# Variants of a minibinder against a GAF domain-containing protein

The target was a GAF domain-containing protein from Alphaproteobacteria.

Target sequence: MTSPANRALDLAPLLRAQAQLNQPHTLFRAVEQTCRARFGFRFLTVLRNLPGTGNVMRMHSSEPDYPTGALKPMGLTEWGKVVLDGGKCWLGNSADDVRWAFPDAELILSKGCEACACAPVLWAGRCVGVLSLNDARDAYSRDDMADMSLIAQTLAPALI

Starting binder sequence: MTKKEEAIYKTLPSKEIREAYKELVNDPKYRGRVDVYQFEDGSVMLVLKVGHGYEAILYPPKLN

This is the structural model for those sequences.
């Protein structure tokens, strides 16, 4: 039996990454490496919320099929109302959840991803972006979601 | 709020979290669907079971 280790999640390496050269790539890579080691994923993305446009822009992707620079009108979706407007984390854990959340669900599902954990990046009470991890069903717990939300906050300087 | 919800409310570590909890449990959309998780580091997560997956609000610990 292992006790819950490190609920306070050590964020110091990510904060140090913020101070280094070649931003935002250095920070995105550090977040991706941290998330890979701690949670695992089939792919990870970082979205920037573009205020007043109803769009998000993908700023980082671990998956070549999900290139950076893409603009998505996610602000008008039911998912967007929860995560972007509401500033809430969202955890989906079925194909139906993925289809409800994302217009491009079939690409996600084709990679075997029936779990999606989305953590908003909040700045002054506003969602400035979203960290998303995708994997097979049951890959992510509520405890994982809490840790992902703290990690997501380290992204704020790159997304404001 | 129900008596169970009032008991939970009193355990929450800040006014911000207590008021957020109160607002959610009084909202017909979330009534009966709000779980509270308090972590060793002092963070709190409010979990909302609302149809398609779970929604959550994380309140990190405050440090002086």

All structures and binding effects described here were computed, and none was measured.

## 1. E40S

E40S in the binder produced predicted binding equivalent to that of the starting design, which served as the first reference. Neither glutamate nor serine made a lasting contact with the target from this loop position, so the charge appeared to matter little. The change was not kept.

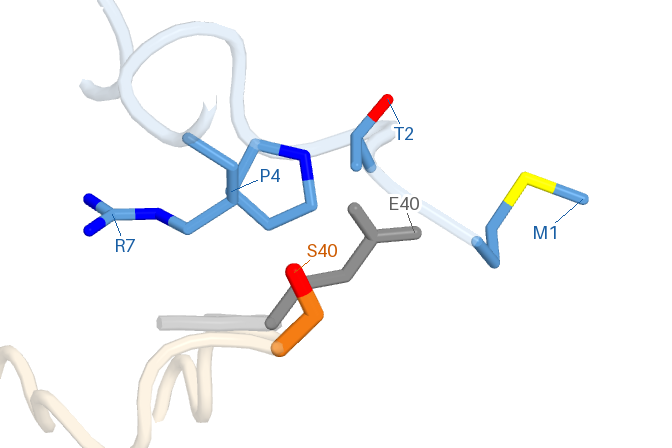
E40S is shown with the old side chain in gray, the new one in orange, and target residues M1, T2, P4 and R7 in blue. Each close-up shows one of several predicted models, with close polar atoms joined by dashes; the description keeps to bonds found in a majority of the models.

## 2. L58Y

The L58Y variant was predicted to be a stronger binder than the reference. In the binder's third strand, tyrosine lay against the same helical target residues as leucine had: A146, S149 and L150. Binder F39 also gained contact with target D143. The broader aromatic ring probably covered this largely nonpolar patch more fully. This candidate became the reference.

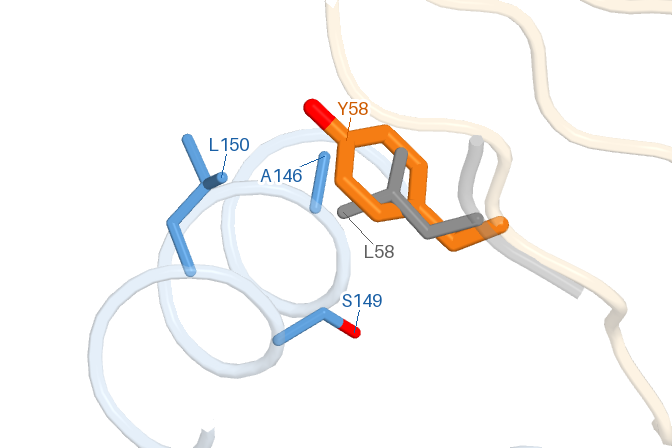
L58Y is shown with target residues A146, S149 and L150.

## 3. H52I

In silico, the H52I variant's affinity declined sharply relative to the reference. The loop histidine had rested against target W100 while its backbone hydrogen-bonded to target W90. With isoleucine, the binder could not be placed reliably on the target. A branched aliphatic side chain may have substituted poorly for a flat ring beside tryptophan, or altered the loop's shape. H52 was retained.

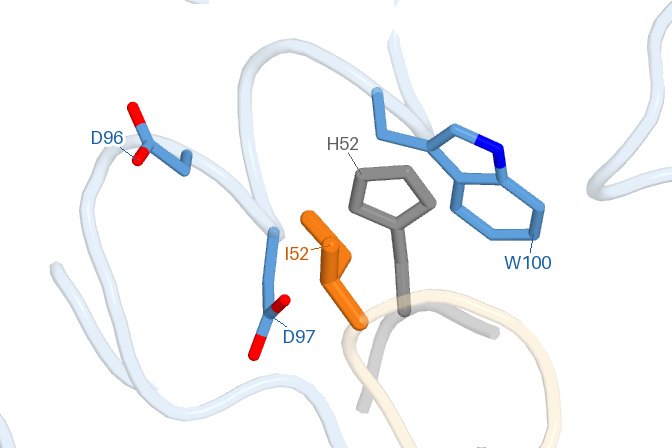
H52I is overlaid on the earlier design's pose, with target residues D96, D97 and W100.

## 4. I57L

The predicted outcome of I57L for engagement of the target was a large loss. Binder I57, in the third strand, had contacted target K88, and the leucine candidate had no dependable binding geometry. Beta-branched residues favor extended backbones, so isoleucine may have steadied the strand that paired with the target. The K88 contact alone did not explain so large an effect. The reference was unchanged.

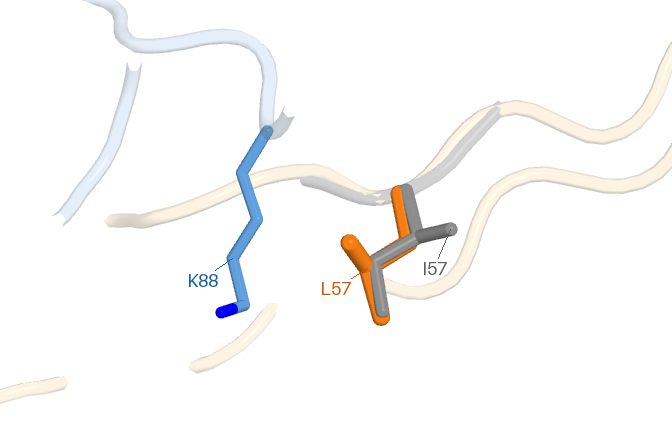
I57L is overlaid on the earlier design's pose, with target residue K88.

## 5. Y37I

Following Y37I, the target was expected to be bound better than by the reference. Tyrosine in the binder's first strand had both touched and hydrogen-bonded to target R142, whereas isoleucine kept only the packing. Binder Y54 gained contact with R142 and binder P60 with target L150, although binder K49 came close to the like charge of R142. The hydrogen bond was apparently dispensable, and a smaller, strand-favoring residue may have let its neighbors settle closer. Y37I was carried forward.

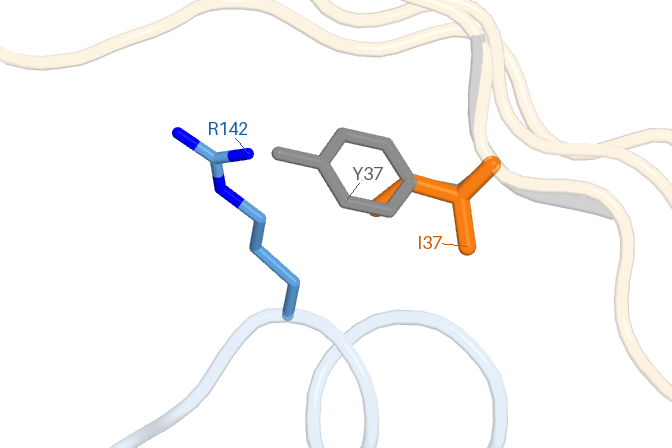
Y37I is shown with target residue R142.

## 6. M45L+A56I

In silico, M45L+A56I raised affinity for the target. In the binder's second strand, L45 kept methionine's contacts with target M145 and A146 and added D143. In the third, I56 preserved the backbone hydrogen bond to target C89 and added packing against C89, R142 and M145. Binder I37 also reached target D143, while binder K49 no longer sat near R142 and binder P60 left L150.

Fuller nonpolar packing and relief of charge repulsion were plausible causes, but the gain could not be assigned to either change alone. Both entered the reference.

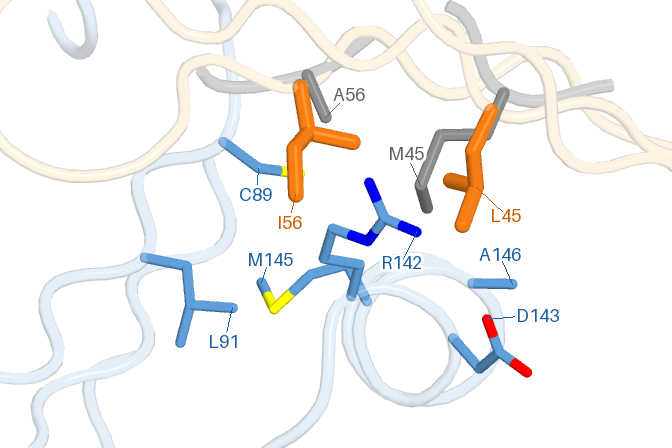
M45L+A56I is shown with target residues C89, L91, R142, D143, M145 and A146.

## 7. H52N+Y58Q

H52N+Y58Q, when compared with the reference, produced much looser predicted binding. Binder N52 exchanged histidine's contacts with target W90 and W100 for hydrogen bonds to S94 and, through its backbone, D97. Binder Q58 touched target A146 and hydrogen-bonded to its backbone, but no longer covered S149 or L150. Binder L45 and L48 also lost contact with target D143 and K88, respectively. The new polar bonds apparently did not make up for the lost ring packing, and neither change was kept.

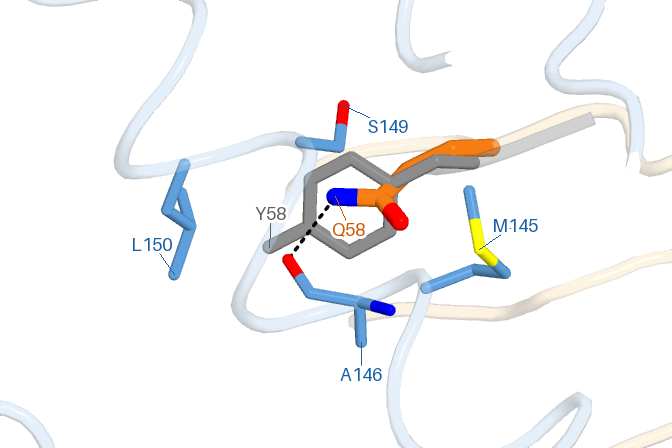
The Y58Q change of this pair is shown with target residues M145, A146, S149 and L150.

## 8. Y58Q

The Y58Q variant was modelled as a weaker binder than the reference. Of target A146, S149 and L150, which tyrosine had covered, glutamine touched only S149. A flexible polar side chain seemed ill suited to this patch. The decline was smaller than for H52N+Y58Q, suggesting that H52N had added its own penalty in that pair. Y58 stayed.

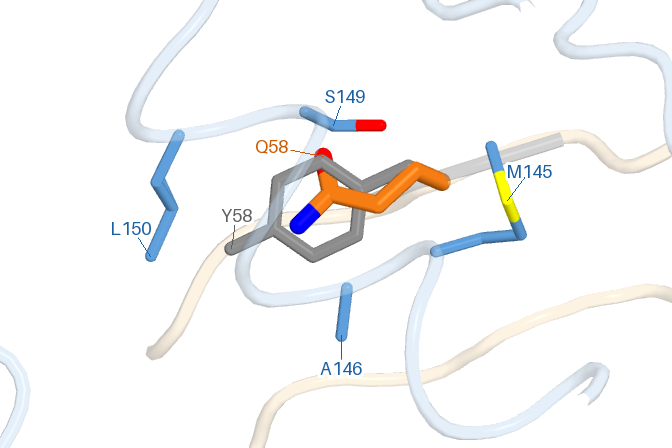
Y58Q is shown with target residues M145, A146, S149 and L150.

## 9. F39A

The F39A variant's computed affinity declined relative to the reference. Phenylalanine in the binder's first strand had lain against target D143 and A146, whereas alanine made no persistent contact. Binder I37 and L45 also lost target D143, and binder L48 lost target K88. The ring therefore seemed to support the surrounding packing as well as supplying its own. The change was discarded.

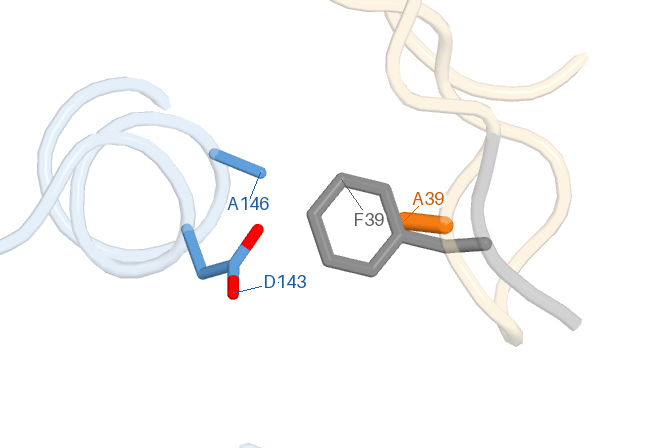
F39A is shown with target residues D143 and A146.

## 10. D35E

The modelled outcome of D35E was essentially no change in engagement of the target. Both acids formed a salt bridge from the binder's first strand to target R142, although binder I37 lost its contact with that arginine. The charge pair apparently tolerated the extra methylene without profiting from it. The reference kept D35.

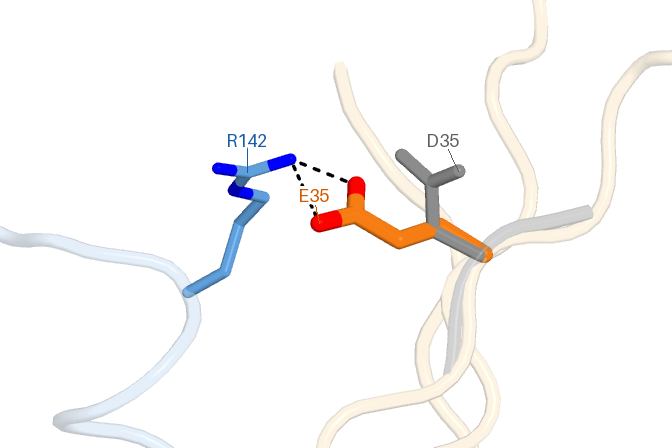
D35E is shown with target residue R142.

## 11. I56N

Following I56N, the target was predicted to be bound far worse than by the reference. Binder I56 had paired with the backbone of target C89 and packed against C89, R142 and M145. No trustworthy complex emerged with asparagine. A polar amide was probably costly to bury beside cysteine and methionine, and asparagine's low strand propensity may have weakened the pairing. I56 was retained.

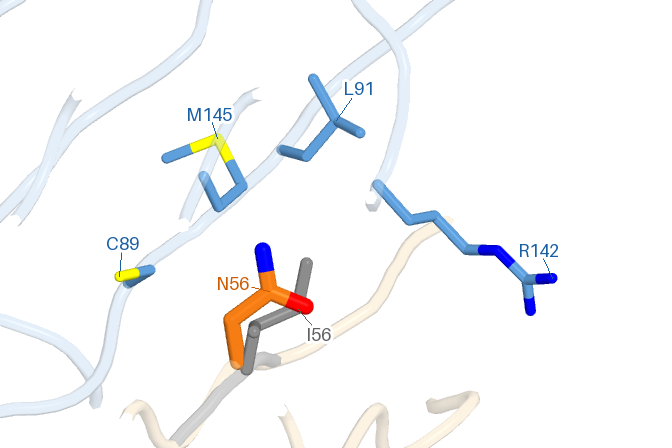
I56N is overlaid on the earlier design's pose, with target residues C89, L91, R142 and M145.

## 12. I37L+H52V

In silico, I37L+H52V greatly lowered affinity for the target. Binder I37 had contacted target R142 and D143, and binder H52 had engaged target W90 and W100. The candidate's placement was too uncertain for new contacts to be assigned. Loss of the histidine ring was a plausible contributor, given H52I, but the effects of the two changes were not separated. Neither was adopted.

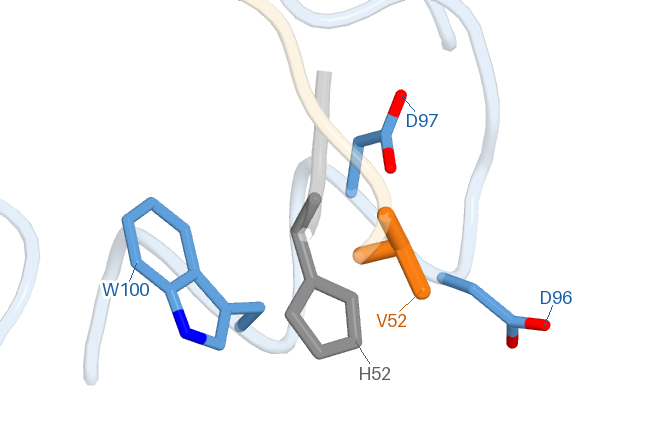
The H52V change of this pair is overlaid on the earlier design's pose, with target residues D96, D97 and W100.

## 13. G51P

G51P in the binder produced tighter predicted binding than the reference. The loop glycine had made no consistent contact, and proline only grazed target D97. Binder E55 gained contact with target K88, while binder G53 lost its backbone hydrogen bond to D97. These contacts did not clearly explain the gain, though proline may have stiffened the loop carrying H52 in a suitable shape. This candidate became the reference.

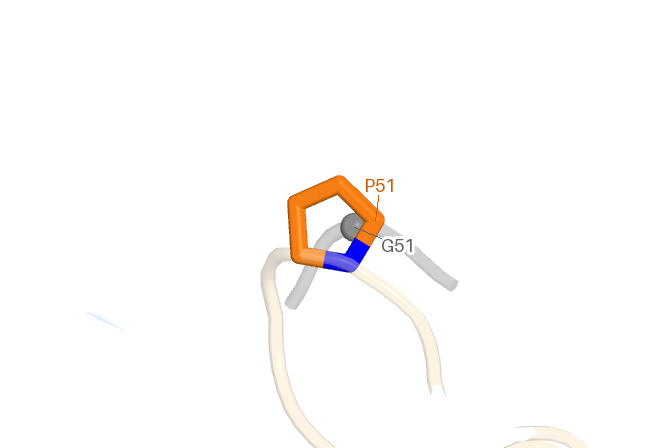
G51P is shown, with no target residue near enough to be drawn.

## 14. G53M

The G53M variant was predicted to be a much weaker binder than the reference. This loop glycine had only brushed target W90, L91 and D97. Methionine packed against W90, D97 and W100, but binder H52 lost its interactions with both tryptophans, and binder E55 lost target K88. The added bulk seemed to displace the histidine, costing more than the new contacts returned. G53 was retained.

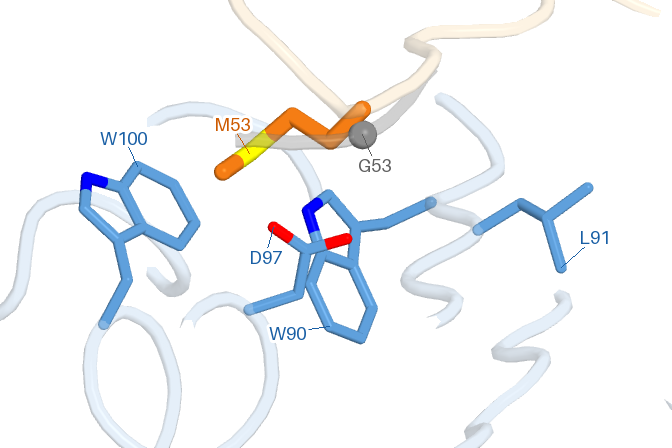
G53M is shown with target residues W90, L91, D97 and W100.

## 15. I37R

In silico, the I37R variant's affinity was on par with the reference. Arginine replaced isoleucine's packing against target R142 and D143 with a salt bridge to D143. At the same time, the salt bridge between binder D35 and target R142 disappeared. The gains and losses appeared to cancel, and I37 stayed.

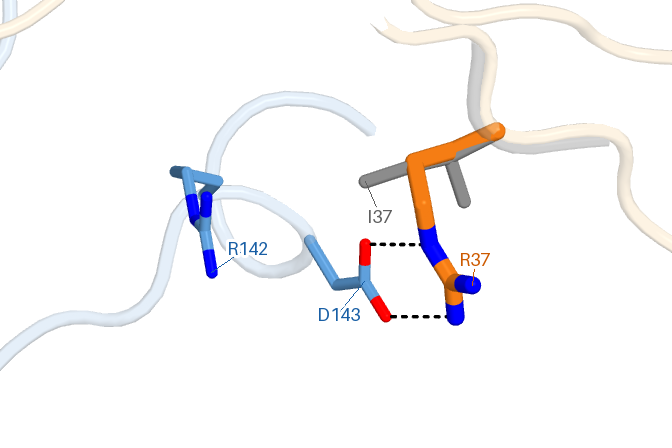
I37R is shown with target residues R142 and D143.

## 16. V47T

The computed outcome of V47T for target engagement was no appreciable change. In the binder's second strand, the similarly shaped threonine kept valine's contact with target R142 and added a hydrogen bond to it, while binder L48 lost contact with target K88. The new bond may have done little more than replace bonds to water. The change was not carried forward.

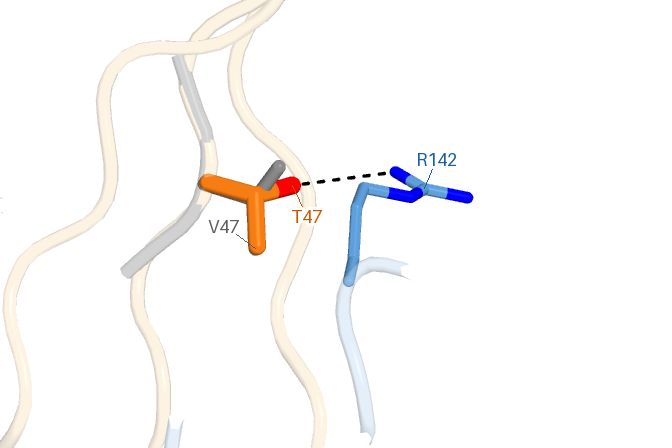
V47T is shown with target residue R142.

## 17. Y54F

Following Y54F, the target was expected to be bound about as well as by the reference. In the binder's third strand, both aromatic residues paired with the backbone of target L91 and lay against L91 and R142. The tyrosine hydroxyl thus seemed to contribute little. The reference was unchanged.

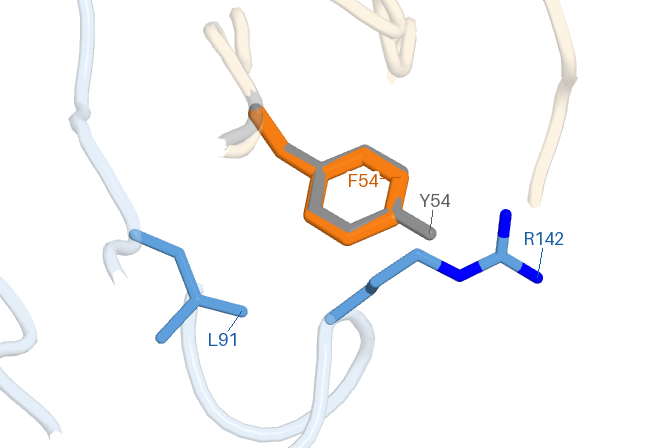
Y54F is shown with target residues L91 and R142.

## 18. D35Q

In silico, D35Q did not appreciably alter affinity for the target. Aspartate's salt bridge to target R142 became a hydrogen bond from neutral glutamine. Together with D35E, this suggested that binder position 35 accepted several polar partners for the arginine and did not require a charge. D35 was retained.

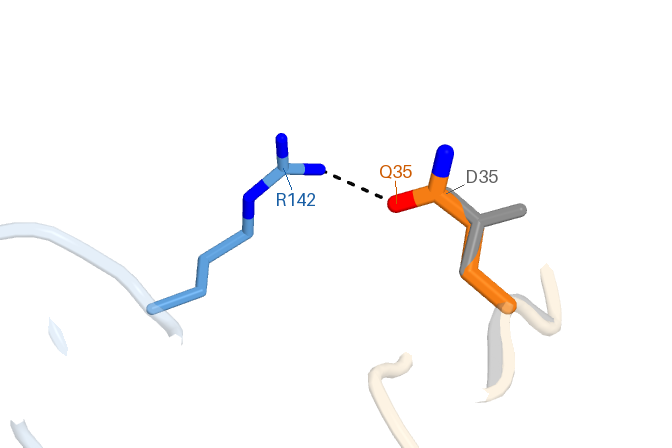
D35Q is shown with target residue R142.

## Final design and target preferences

The best design was candidate 13, which carried Y37I+M45L+G51P+A56I+L58Y. It was predicted to bind far better than the starting design, and its interface was modelled with confidence.

Final binder sequence: MTKKEEAIYKTLPSKEIREAYKELVNDPKYRGRVDVIQFEDGSVLLVLKVPHGYEIIYYPPKLN

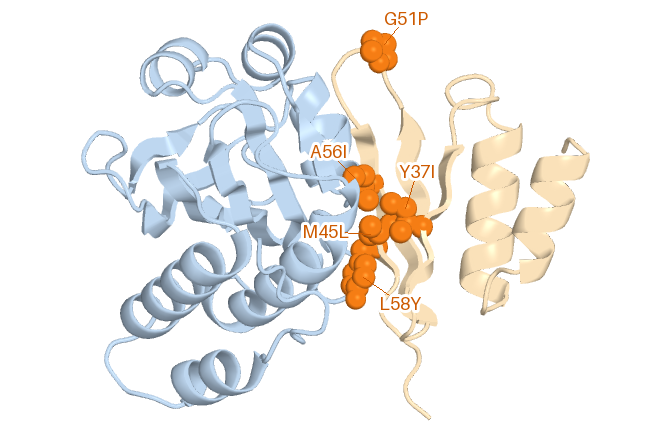
The final complex is shown with the target in pale blue, the binder in pale orange, and side chains that differ from the start as orange spheres.

The predictions favored a binder strand that paired with target L91 and C89 through the backbones of positions 54 and 56. Along this strand, they favored tyrosine or phenylalanine at 54, isoleucine at 56 and 57, and tyrosine at 58 over target A146, S149 and L150. Binder I37, F39 and L45 extended the nonpolar packing along the target helix from R142 to A146, while binder L48 and E55 met target K88. In the binder loop, the preferred arrangement was proline at 51, histidine at 52 against target W100, and glycine at 53.

Around target R142, binder positions 35, 37 and 47 tolerated polar alternatives, but new hydrogen bonds or salt bridges there brought no predicted gain. The predictions argued against replacing binder H52, adding bulk at 53, removing the ring at 39, placing amides at 56 or 58, and even exchanging isoleucine for leucine at 57.